Researcher: The target is the periplasmic component of a mercuric transport protein from Crenothrix polyspora: MKNIIFLLLLTQSGFLFAAEQSVVLSIPGMDCPVCPITIKKSLQKVAGVKSVDVSYESKTAAVTFDDQLSGLPDLLKATENVGYSSNLQDGKK

The starting design is this 88-residue minibinder: SMREMLMSILNDVLDDLGEKFPRFRRVFRKAKRIVRRKAADKMSPKLARRIAEVAYDEAKKGEDGGDPDEVLRKIDQKIDEEVAKAAQ

Modelled complex:
Amino acid sequence: MKNIIFLLLLTQSGFLFAAEQSVVLSIPGMDCPVCPITIKKSLQKVAGVKSVDVSYESKTAAVTFDDQLSGLPDLLKATENVGYSSNLQDGKK
Amino acid sequence: SMREMLMSILNDVLDDLGEKFPRFRRVFRKAKRIVRRKAADKMSPKLARRIAEVAYDEAKKGEDGGDPDEVLRKIDQKIDEEVAKAAQ
């Protein structure tokens, strides 16, 4: 009884912790019609990347990834390796 | 290696172009072989980007009734030009 309640409290205290994280990268060098494809493919090869949404109009890439398998530095490196410098888009102003 | 990673990404880009331009799917399949033969030992981010641009631009020009063999010939010719620039 107490052990079952303790386990239930652990599950109740267990946060909806998602290993999944989303970031938006700014990619100012995205200035050609094929650029979005190359950028998408480079990001998709990073371990743990779940989805990539590239916007040519805003020159951004929205990336959803497993933050236990990769991190922001890996994403920035991936685009840099194919010739596209990127940075985390600041959500402020 | 960096060159192997760039070749893998460029191959994936050419495959996606085959989805965007289904009439030219065979063209892009042949273009992958041309790139491996002519460009692999000089591959760099700049060369990979130029080749992807060439492949897209020629397919776009030919999308409305263009002859796939002419599209491939133009891609091949422009790959030669880009490789020559990279070999300086």

How does it sit?

Modeller: Every structure here, like every gain, loss or tie, is a computed estimate rather than a measurement. The binder uses its first and third helices. On the first, Met5, Leu6, Ile9 and Val13 cover a target patch that includes Ile37, Thr38, Asn81 and Val82, while Asp12 and Asp16 form salt bridges with the target's Lys45 and Lys41, respectively. On the third, Ala52, Glu53 and Tyr56 gather around the target's Val34, and Arg49 pairs with its Asp31. This design is our initial baseline.

Researcher: What happens with alanine in place of the binder's Gly62 and asparagine in place of Asp67?

Modeller: The predicted effect is neutral, so the baseline stays. Neither position, one in the third helix and one in a loop, touches the target steadily before or after. Binder Glu53 loses contact with target Val34, apparently at little cost.

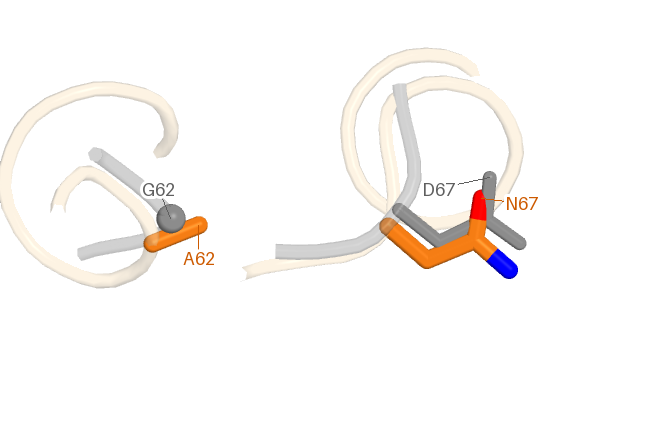
The Ala62 and Asn67 swaps, with no target residue near enough to draw; close-ups show old side chains in gray, new ones in orange and target residues in blue. Each close-up shows one of several predicted models, with close polar atoms joined by dashes; only those that persist from model to model count as bonds in the text.

Researcher: And threonine in place of Val13, with tyrosine in place of Arg49?

Modeller: That mutant is a far poorer predicted binder, with no reliable placement on the target. Val13 lies against the target's Ile37 and Thr38, where threonine would introduce a polar hydroxyl, and tyrosine cannot reproduce Arg49's charge pairing with Asp31. Either could contribute.

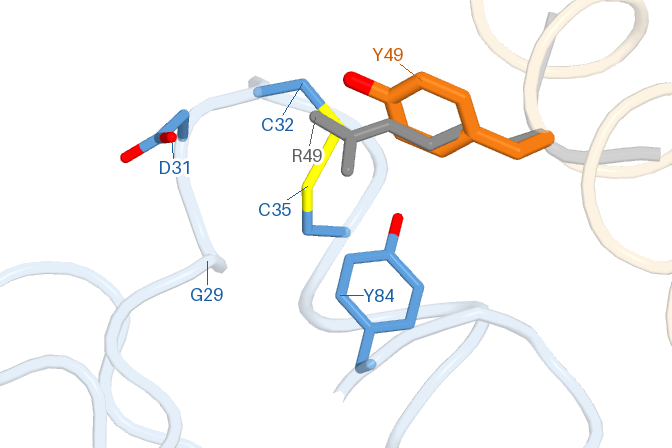
The Tyr49 swap beside target Asp31, Cys32, Cys35 and Tyr84.

Researcher: What about isoleucine in place of Val13 and glutamate in place of Ala52?

Modeller: The modelled interface deteriorates sharply. Ile13 keeps valine's partners, and Glu52 still meets the target's Val34 while adding a hydrogen bond to Thr38. But the binder's Ser8 and Asp12 both lose target Lys45, and Ile9 leaves Val82. The extra bulk may displace the first helix.

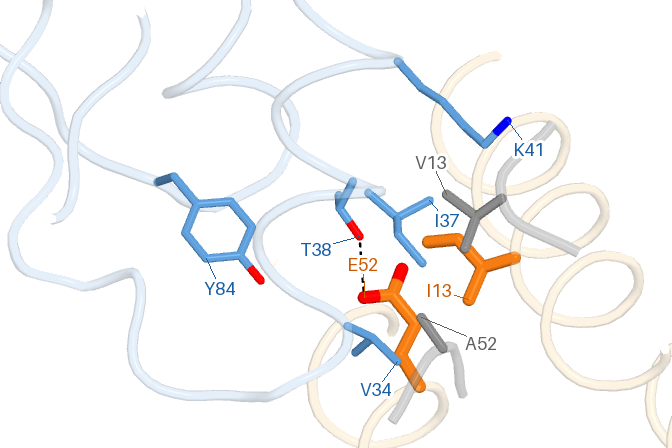
The Ile13 and Glu52 swaps among target Val34, Ile37 and Thr38.

Researcher: Suppose we put alanine in place of Asp16 and isoleucine in place of Tyr56.

Modeller: The pair is expected to reduce affinity greatly. Ala16 loses the salt bridge to the target's Lys41 and only grazes that lysine and Ile37. Ile56 still meets target Pro33 and Val34, though without a broad aromatic face. The missing charge is the visible loss, but its share is uncertain.

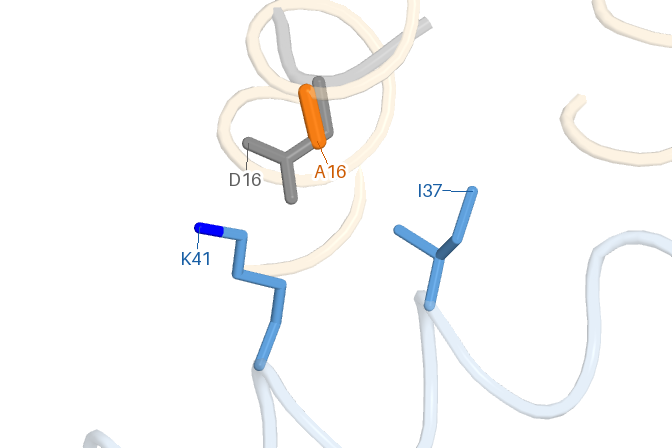
The Ala16 swap opposite target Ile37 and Lys41.

Researcher: How does lysine in place of Ile9 fare, alongside tyrosine in place of Pro45?

Modeller: It is predicted to diminish binding severely, and no dependable pose emerges. Ile9 nestles among the target's Ser42, Lys45 and Val82, so lysine would bring positive charge close to another lysine. Tyrosine might also crowd target Asn81 and Val82, which the binder's compact Pro45 touches.

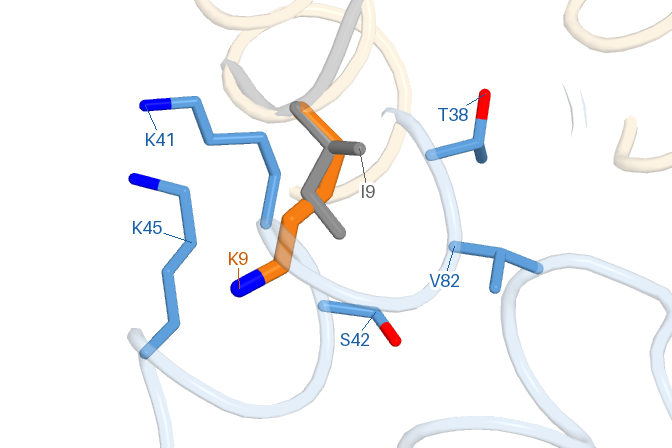
The Lys9 swap laid onto the baseline's pose, near target Ser42, Lys45 and Val82.

Researcher: Take phenylalanine in place of Leu17, plus arginine in place of Glu53.

Modeller: The predicted effect is strongly negative, with the binder's position left uncertain. Leu17 only brushes the target's Val34 and Ile37, while Glu53 rests against Cys32 and Val34. Larger side chains may not fit there, and arginine also reverses the charge.

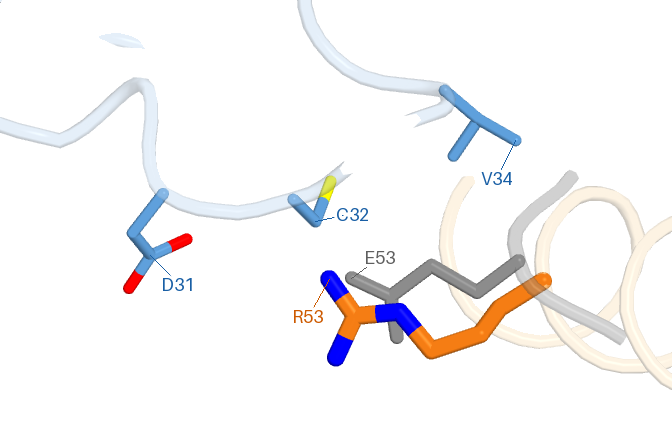
The Arg53 swap near target Asp31, Cys32 and Val34.

Researcher: What does aspartate in place of Glu53 do, together with arginine in place of Tyr56?

Modeller: This is a much poorer predicted binder, lacking a trustworthy pose. Aspartate keeps the charge but has less reach toward the target's Cys32. Arginine replaces a ring suited to the nonpolar Pro33 and Val34 with a flexible, charged chain, probably a worse match.

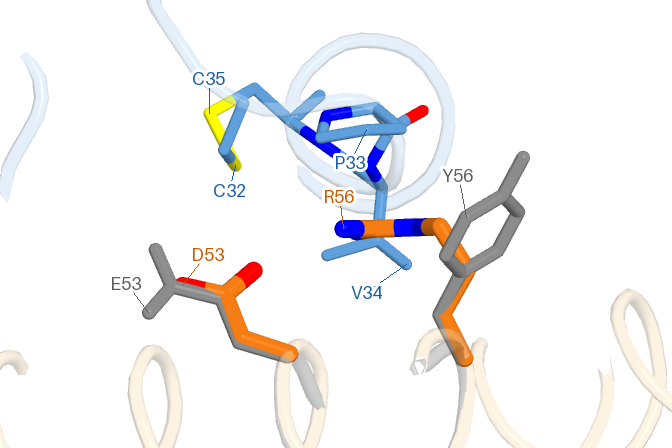
The Asp53 and Arg56 swaps laid onto the baseline's pose, by target Cys32, Pro33 and Val34.

Researcher: And phenylalanine in place of Met5, with tyrosine in place of Arg49?

Modeller: Here the modelled interface deteriorates badly. Phe5 keeps the target's Asn81 and adds Lys45. Tyr49 retains Tyr84 and reaches Cys32 and Cys35, but gives up the Asp31 salt bridge, while binder Glu53 loses Cys32 and Val34. The new ring may intrude on that neighbour, so added contacts need not mean a better fit.

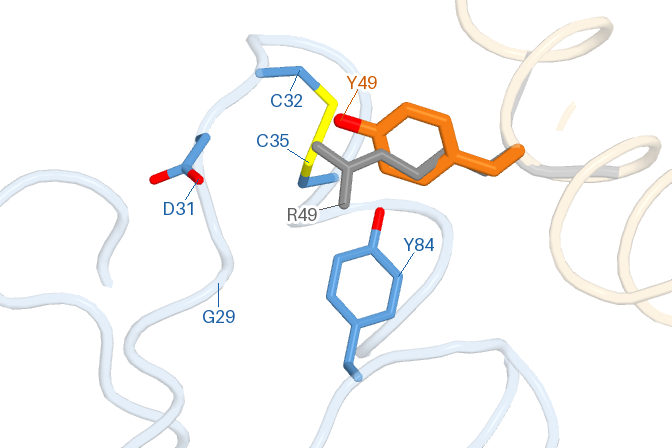
The Tyr49 swap with target Asp31, Cys32, Cys35 and Tyr84.

Researcher: Consider methionine in place of Leu17 and lysine in place of Tyr56.

Modeller: Those swaps are expected to reduce affinity substantially, and the complex has no convincing arrangement. Methionine stays nonpolar at a position that only skims the target. Lysine removes the aromatic cover from the target's Pro33 and Val34, making it the likelier culprit, though it is not isolated.

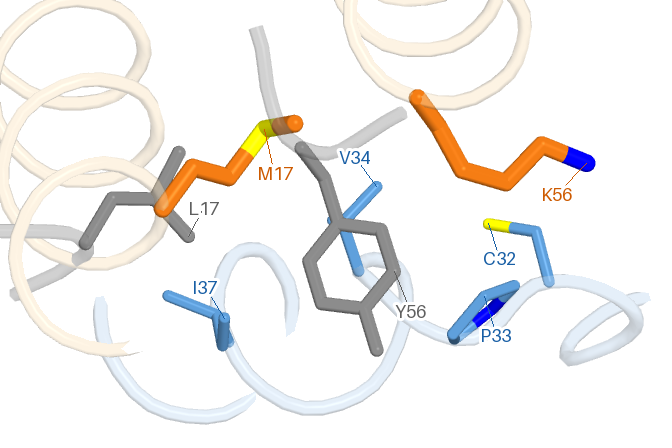
The Met17 and Lys56 swaps near target Pro33, Val34 and Ile37.

Researcher: What if lysine in place of Tyr56 comes with leucine in place of Glu53?

Modeller: The predicted effect is negative and large, again without a credible pose. Leucine could in principle suit the target's Cys32 and Val34, but the mutant loses both the acid and the ring that meet this stretch.

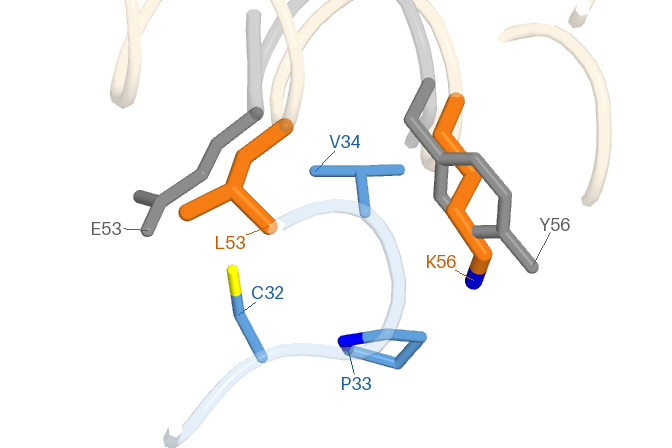
The Leu53 and Lys56 swaps facing target Cys32, Pro33 and Val34.

Researcher: How about tyrosine in place of Leu17 and asparagine in place of Glu53?

Modeller: The combination is predicted to diminish binding heavily, and its docking is unresolved. Tyrosine adds bulk where leucine lightly meets the target's Val34 and Ile37, while the shorter, uncharged asparagine may fall short of Cys32. Their effects cannot be separated.

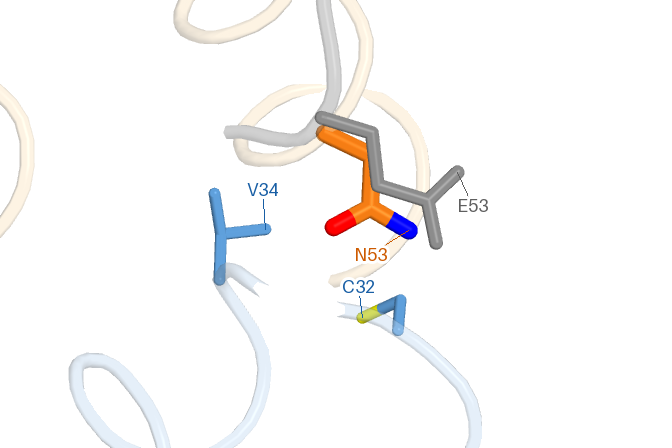
The Asn53 swap beside target Cys32 and Val34.

Researcher: What comes of glutamate in place of both Asp16 and Asp57?

Modeller: This mutant is a better predicted binder and becomes the baseline, carrying both swaps forward. Glu16 keeps its contact with the target's Ile37 and its salt bridge to Lys41, and now pairs with Lys40 too, presumably thanks to its extra methylene. Position 57 has no steady target contact with either acid, and binder Glu53 lets go of Val34. The added charge pairing is the natural explanation, though Glu57 may contribute.

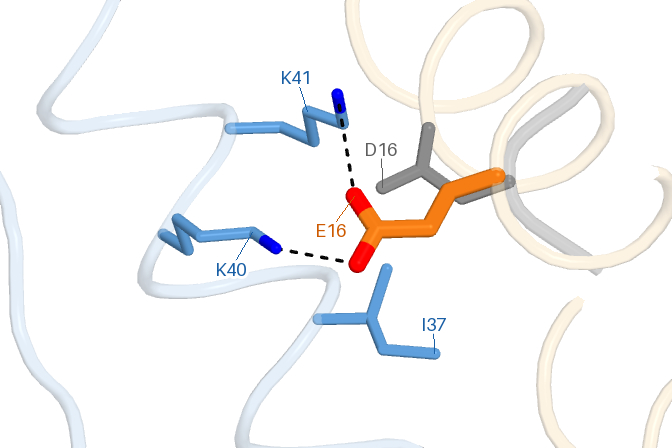
The Glu16 swap with target Ile37, Lys40 and Lys41.

Researcher: From there, what about phenylalanine in place of Ile9 and aspartate in place of Glu53?

Modeller: Affinity is expected to be greatly reduced, and the binder finds no clear seat. A rigid ring may be too large for the space among the target's Ser42, Lys45 and Val82, while the shorter acid could weaken the contact with Cys32.

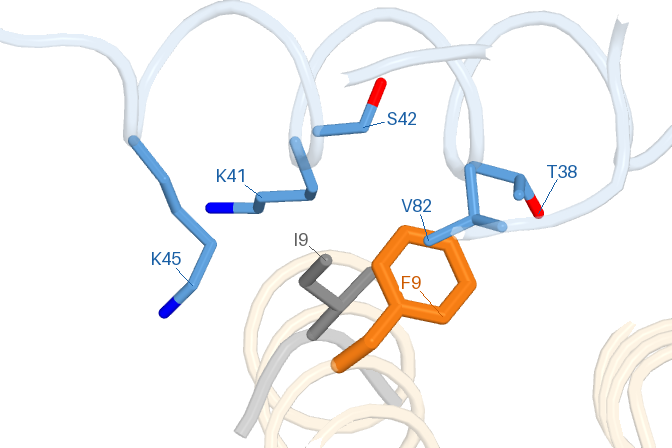
The Phe9 swap among target Ser42, Lys45 and Val82.

Researcher: And phenylalanine in place of Ile9 with proline in place of Glu16?

Modeller: The predicted effect is severely negative, and no pose can be trusted. Besides possible crowding at position 9, proline removes the acid serving the target's Lys40 and Lys41. It also lacks a backbone amide hydrogen and tends to kink helices.

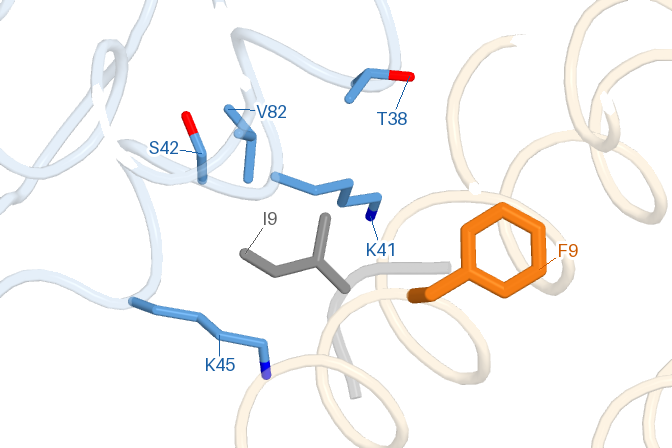
The Phe9 swap laid onto the baseline's pose, near target Lys41, Ser42, Lys45 and Val82.

Researcher: What does threonine in place of Ala52 give, with aspartate in place of Glu53?

Modeller: It gives a poorer predicted binder. Thr52 touches the target's Val34 as alanine does, but Asp53 only grazes Cys32 and Val34, consistent with lost reach. The drop is milder than in the earlier Asp53 mutants, suggesting that their Arg56 and Phe9 do harm of their own.

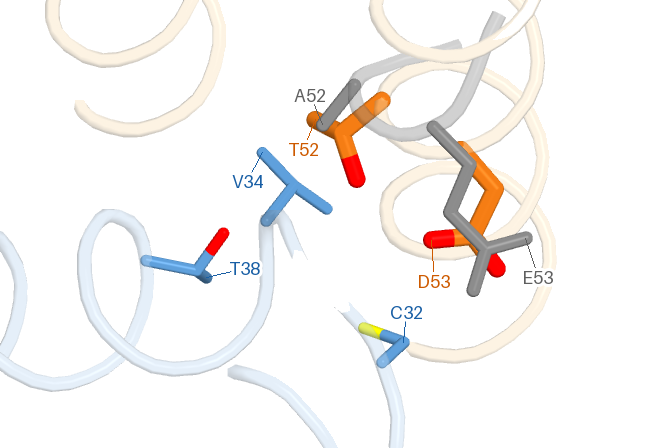
The Thr52 and Asp53 swaps near target Cys32, Val34 and Thr38.

Researcher: Suppose we use arginine in place of Met2 and serine in place of Arg49.

Modeller: Predicted binding is essentially unchanged, and the baseline stands. Arg2 skims the target's Glu80 and Asn81, much as methionine skims Asn81. Ser49 gives up the Asp31 salt bridge and only brushes Tyr84, while binder Glu53 regains Val34. That bridge therefore seems dispensable, and its loss alone probably does not explain the Tyr49 mutants.

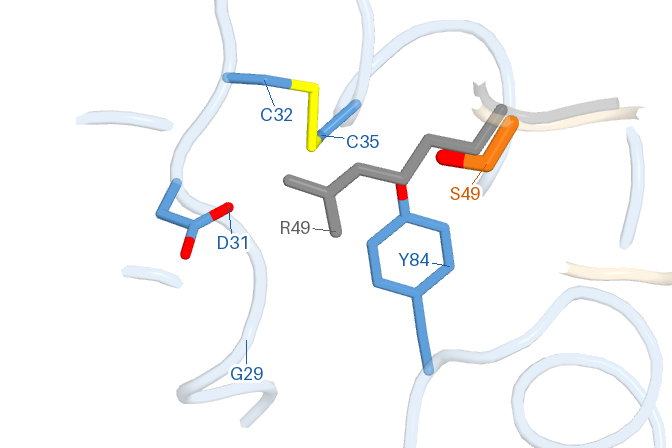
The Ser49 swap near target Asp31 and Tyr84.

Researcher: How do tyrosine in place of Asp12 and glycine in place of Leu17 fare?

Modeller: The modelled interface deteriorates markedly. Tyr12 lies against the target's Ile37 and Lys41 but forfeits the Lys45 salt bridge, and Gly17 has no steady contact. Binder Ser8 also loses Lys45, Ile9 loses Val82, and Glu16 loses Lys40. The first helix seems to shift, perhaps loosened by the flexible glycine as well.

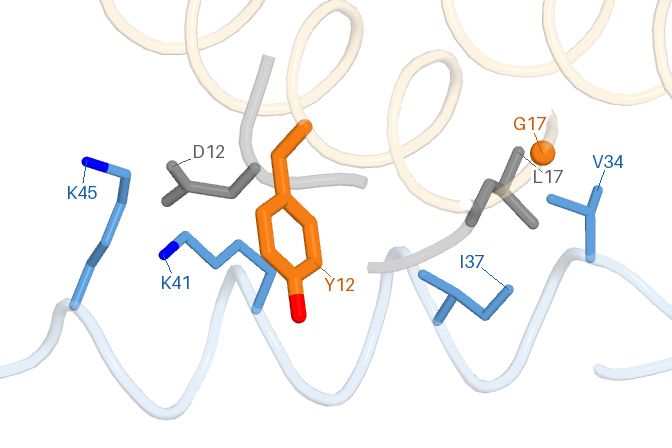
The Tyr12 and Gly17 swaps with target Val34, Ile37, Lys41 and Lys45.

Researcher: What about tryptophan in place of Ser8 and valine in place of Arg49?

Modeller: They are predicted to diminish binding considerably. Trp8 leans on the target's Lys45 without serine's hydrogen bond, and Val49 trades the Asp31 salt bridge for contact with Tyr84. Since the Ser49 mutant tolerates losing that bridge, tryptophan's bulk or valine's weak helix preference may matter more.

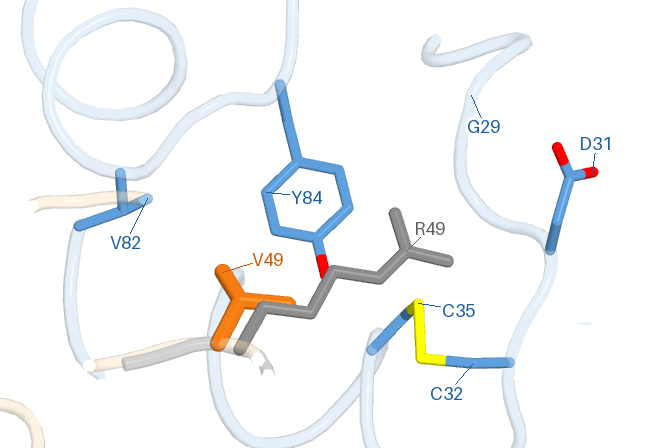
The Val49 swap near target Asp31, Val82 and Tyr84.

Researcher: And valine in place of Ile9, with lysine in place of Arg49?

Modeller: The predicted effect is positive, and both swaps enter the baseline. Val9 keeps the target's Ser42, Lys45 and Val82, and Lys49 preserves the Asp31 salt bridge. Binder Met5 now reaches Val82, perhaps because the smaller valine lets the helix settle. Binder Glu53 also comes near the like-charged Asp31, a possible drawback. Neither swap can take the credit alone.

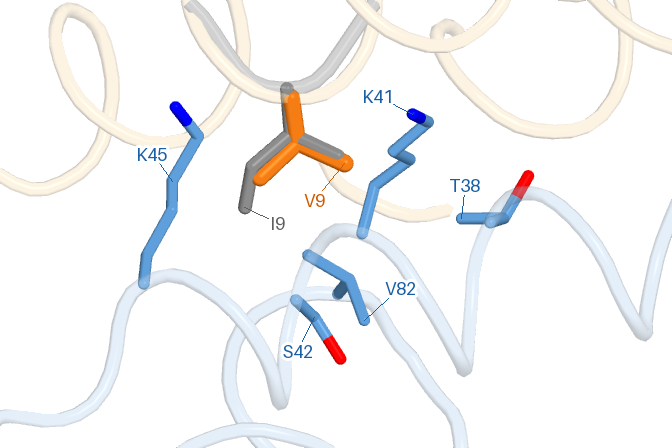
The Val9 swap among target Ser42, Lys45 and Val82.

Researcher: Which design comes out best overall?

Modeller: That last mutant, with Val9, Glu16, Lys49 and Glu57. It is a better predicted binder than the starting design, and its interface is modelled with confidence: SMREMLMSVLNDVLDELGEKFPRFRRVFRKAKRIVRRKAADKMSPKLAKRIAEVAYEEAKKGEDGGDPDEVLRKIDQKIDEEVAKAAQ

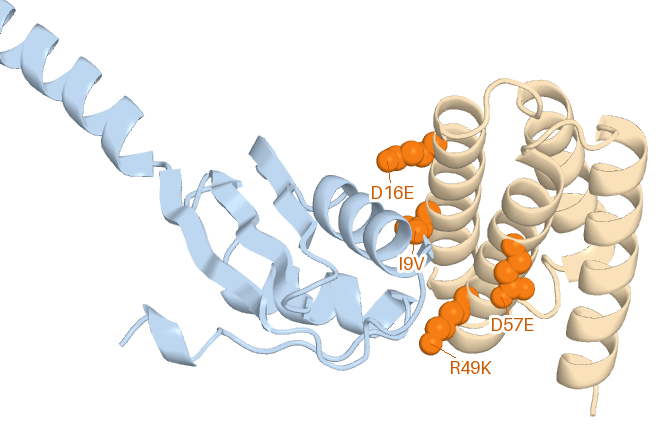
The final complex, with the target in pale blue, the binder in pale orange and side chains differing from the start as orange spheres.

Researcher: So what does this target want from a binder?

Modeller: The predictions favor a compact nonpolar strip on the first helix: Met5, Leu6 and Val9 around the target's Val82, Val13 against its Ile37 and Thr38, and Leu17 against its Val34. Beside that strip, they favor polar partners for the target's lysines, with Ser8 and Asp12 meeting Lys45 and the longer acid Glu16 reaching Lys40 and Lys41.

On the third helix, the preferred set is a compact Pro45 at the target's Val82, a small Ala52 at Val34, Glu53 long enough to reach Cys32, and an aromatic Tyr56 over Pro33 and Val34. Lys49 complements the target's Asp31, although a small serine appears tolerable there.

The predictions disfavor bulk or positive charge at binder position 9, rings at 17 or 49, losing the acids at 12, 16 or 53, and replacing Tyr56 with a charged chain. Because every mutant combines swaps, these preferences remain inferences about individual positions.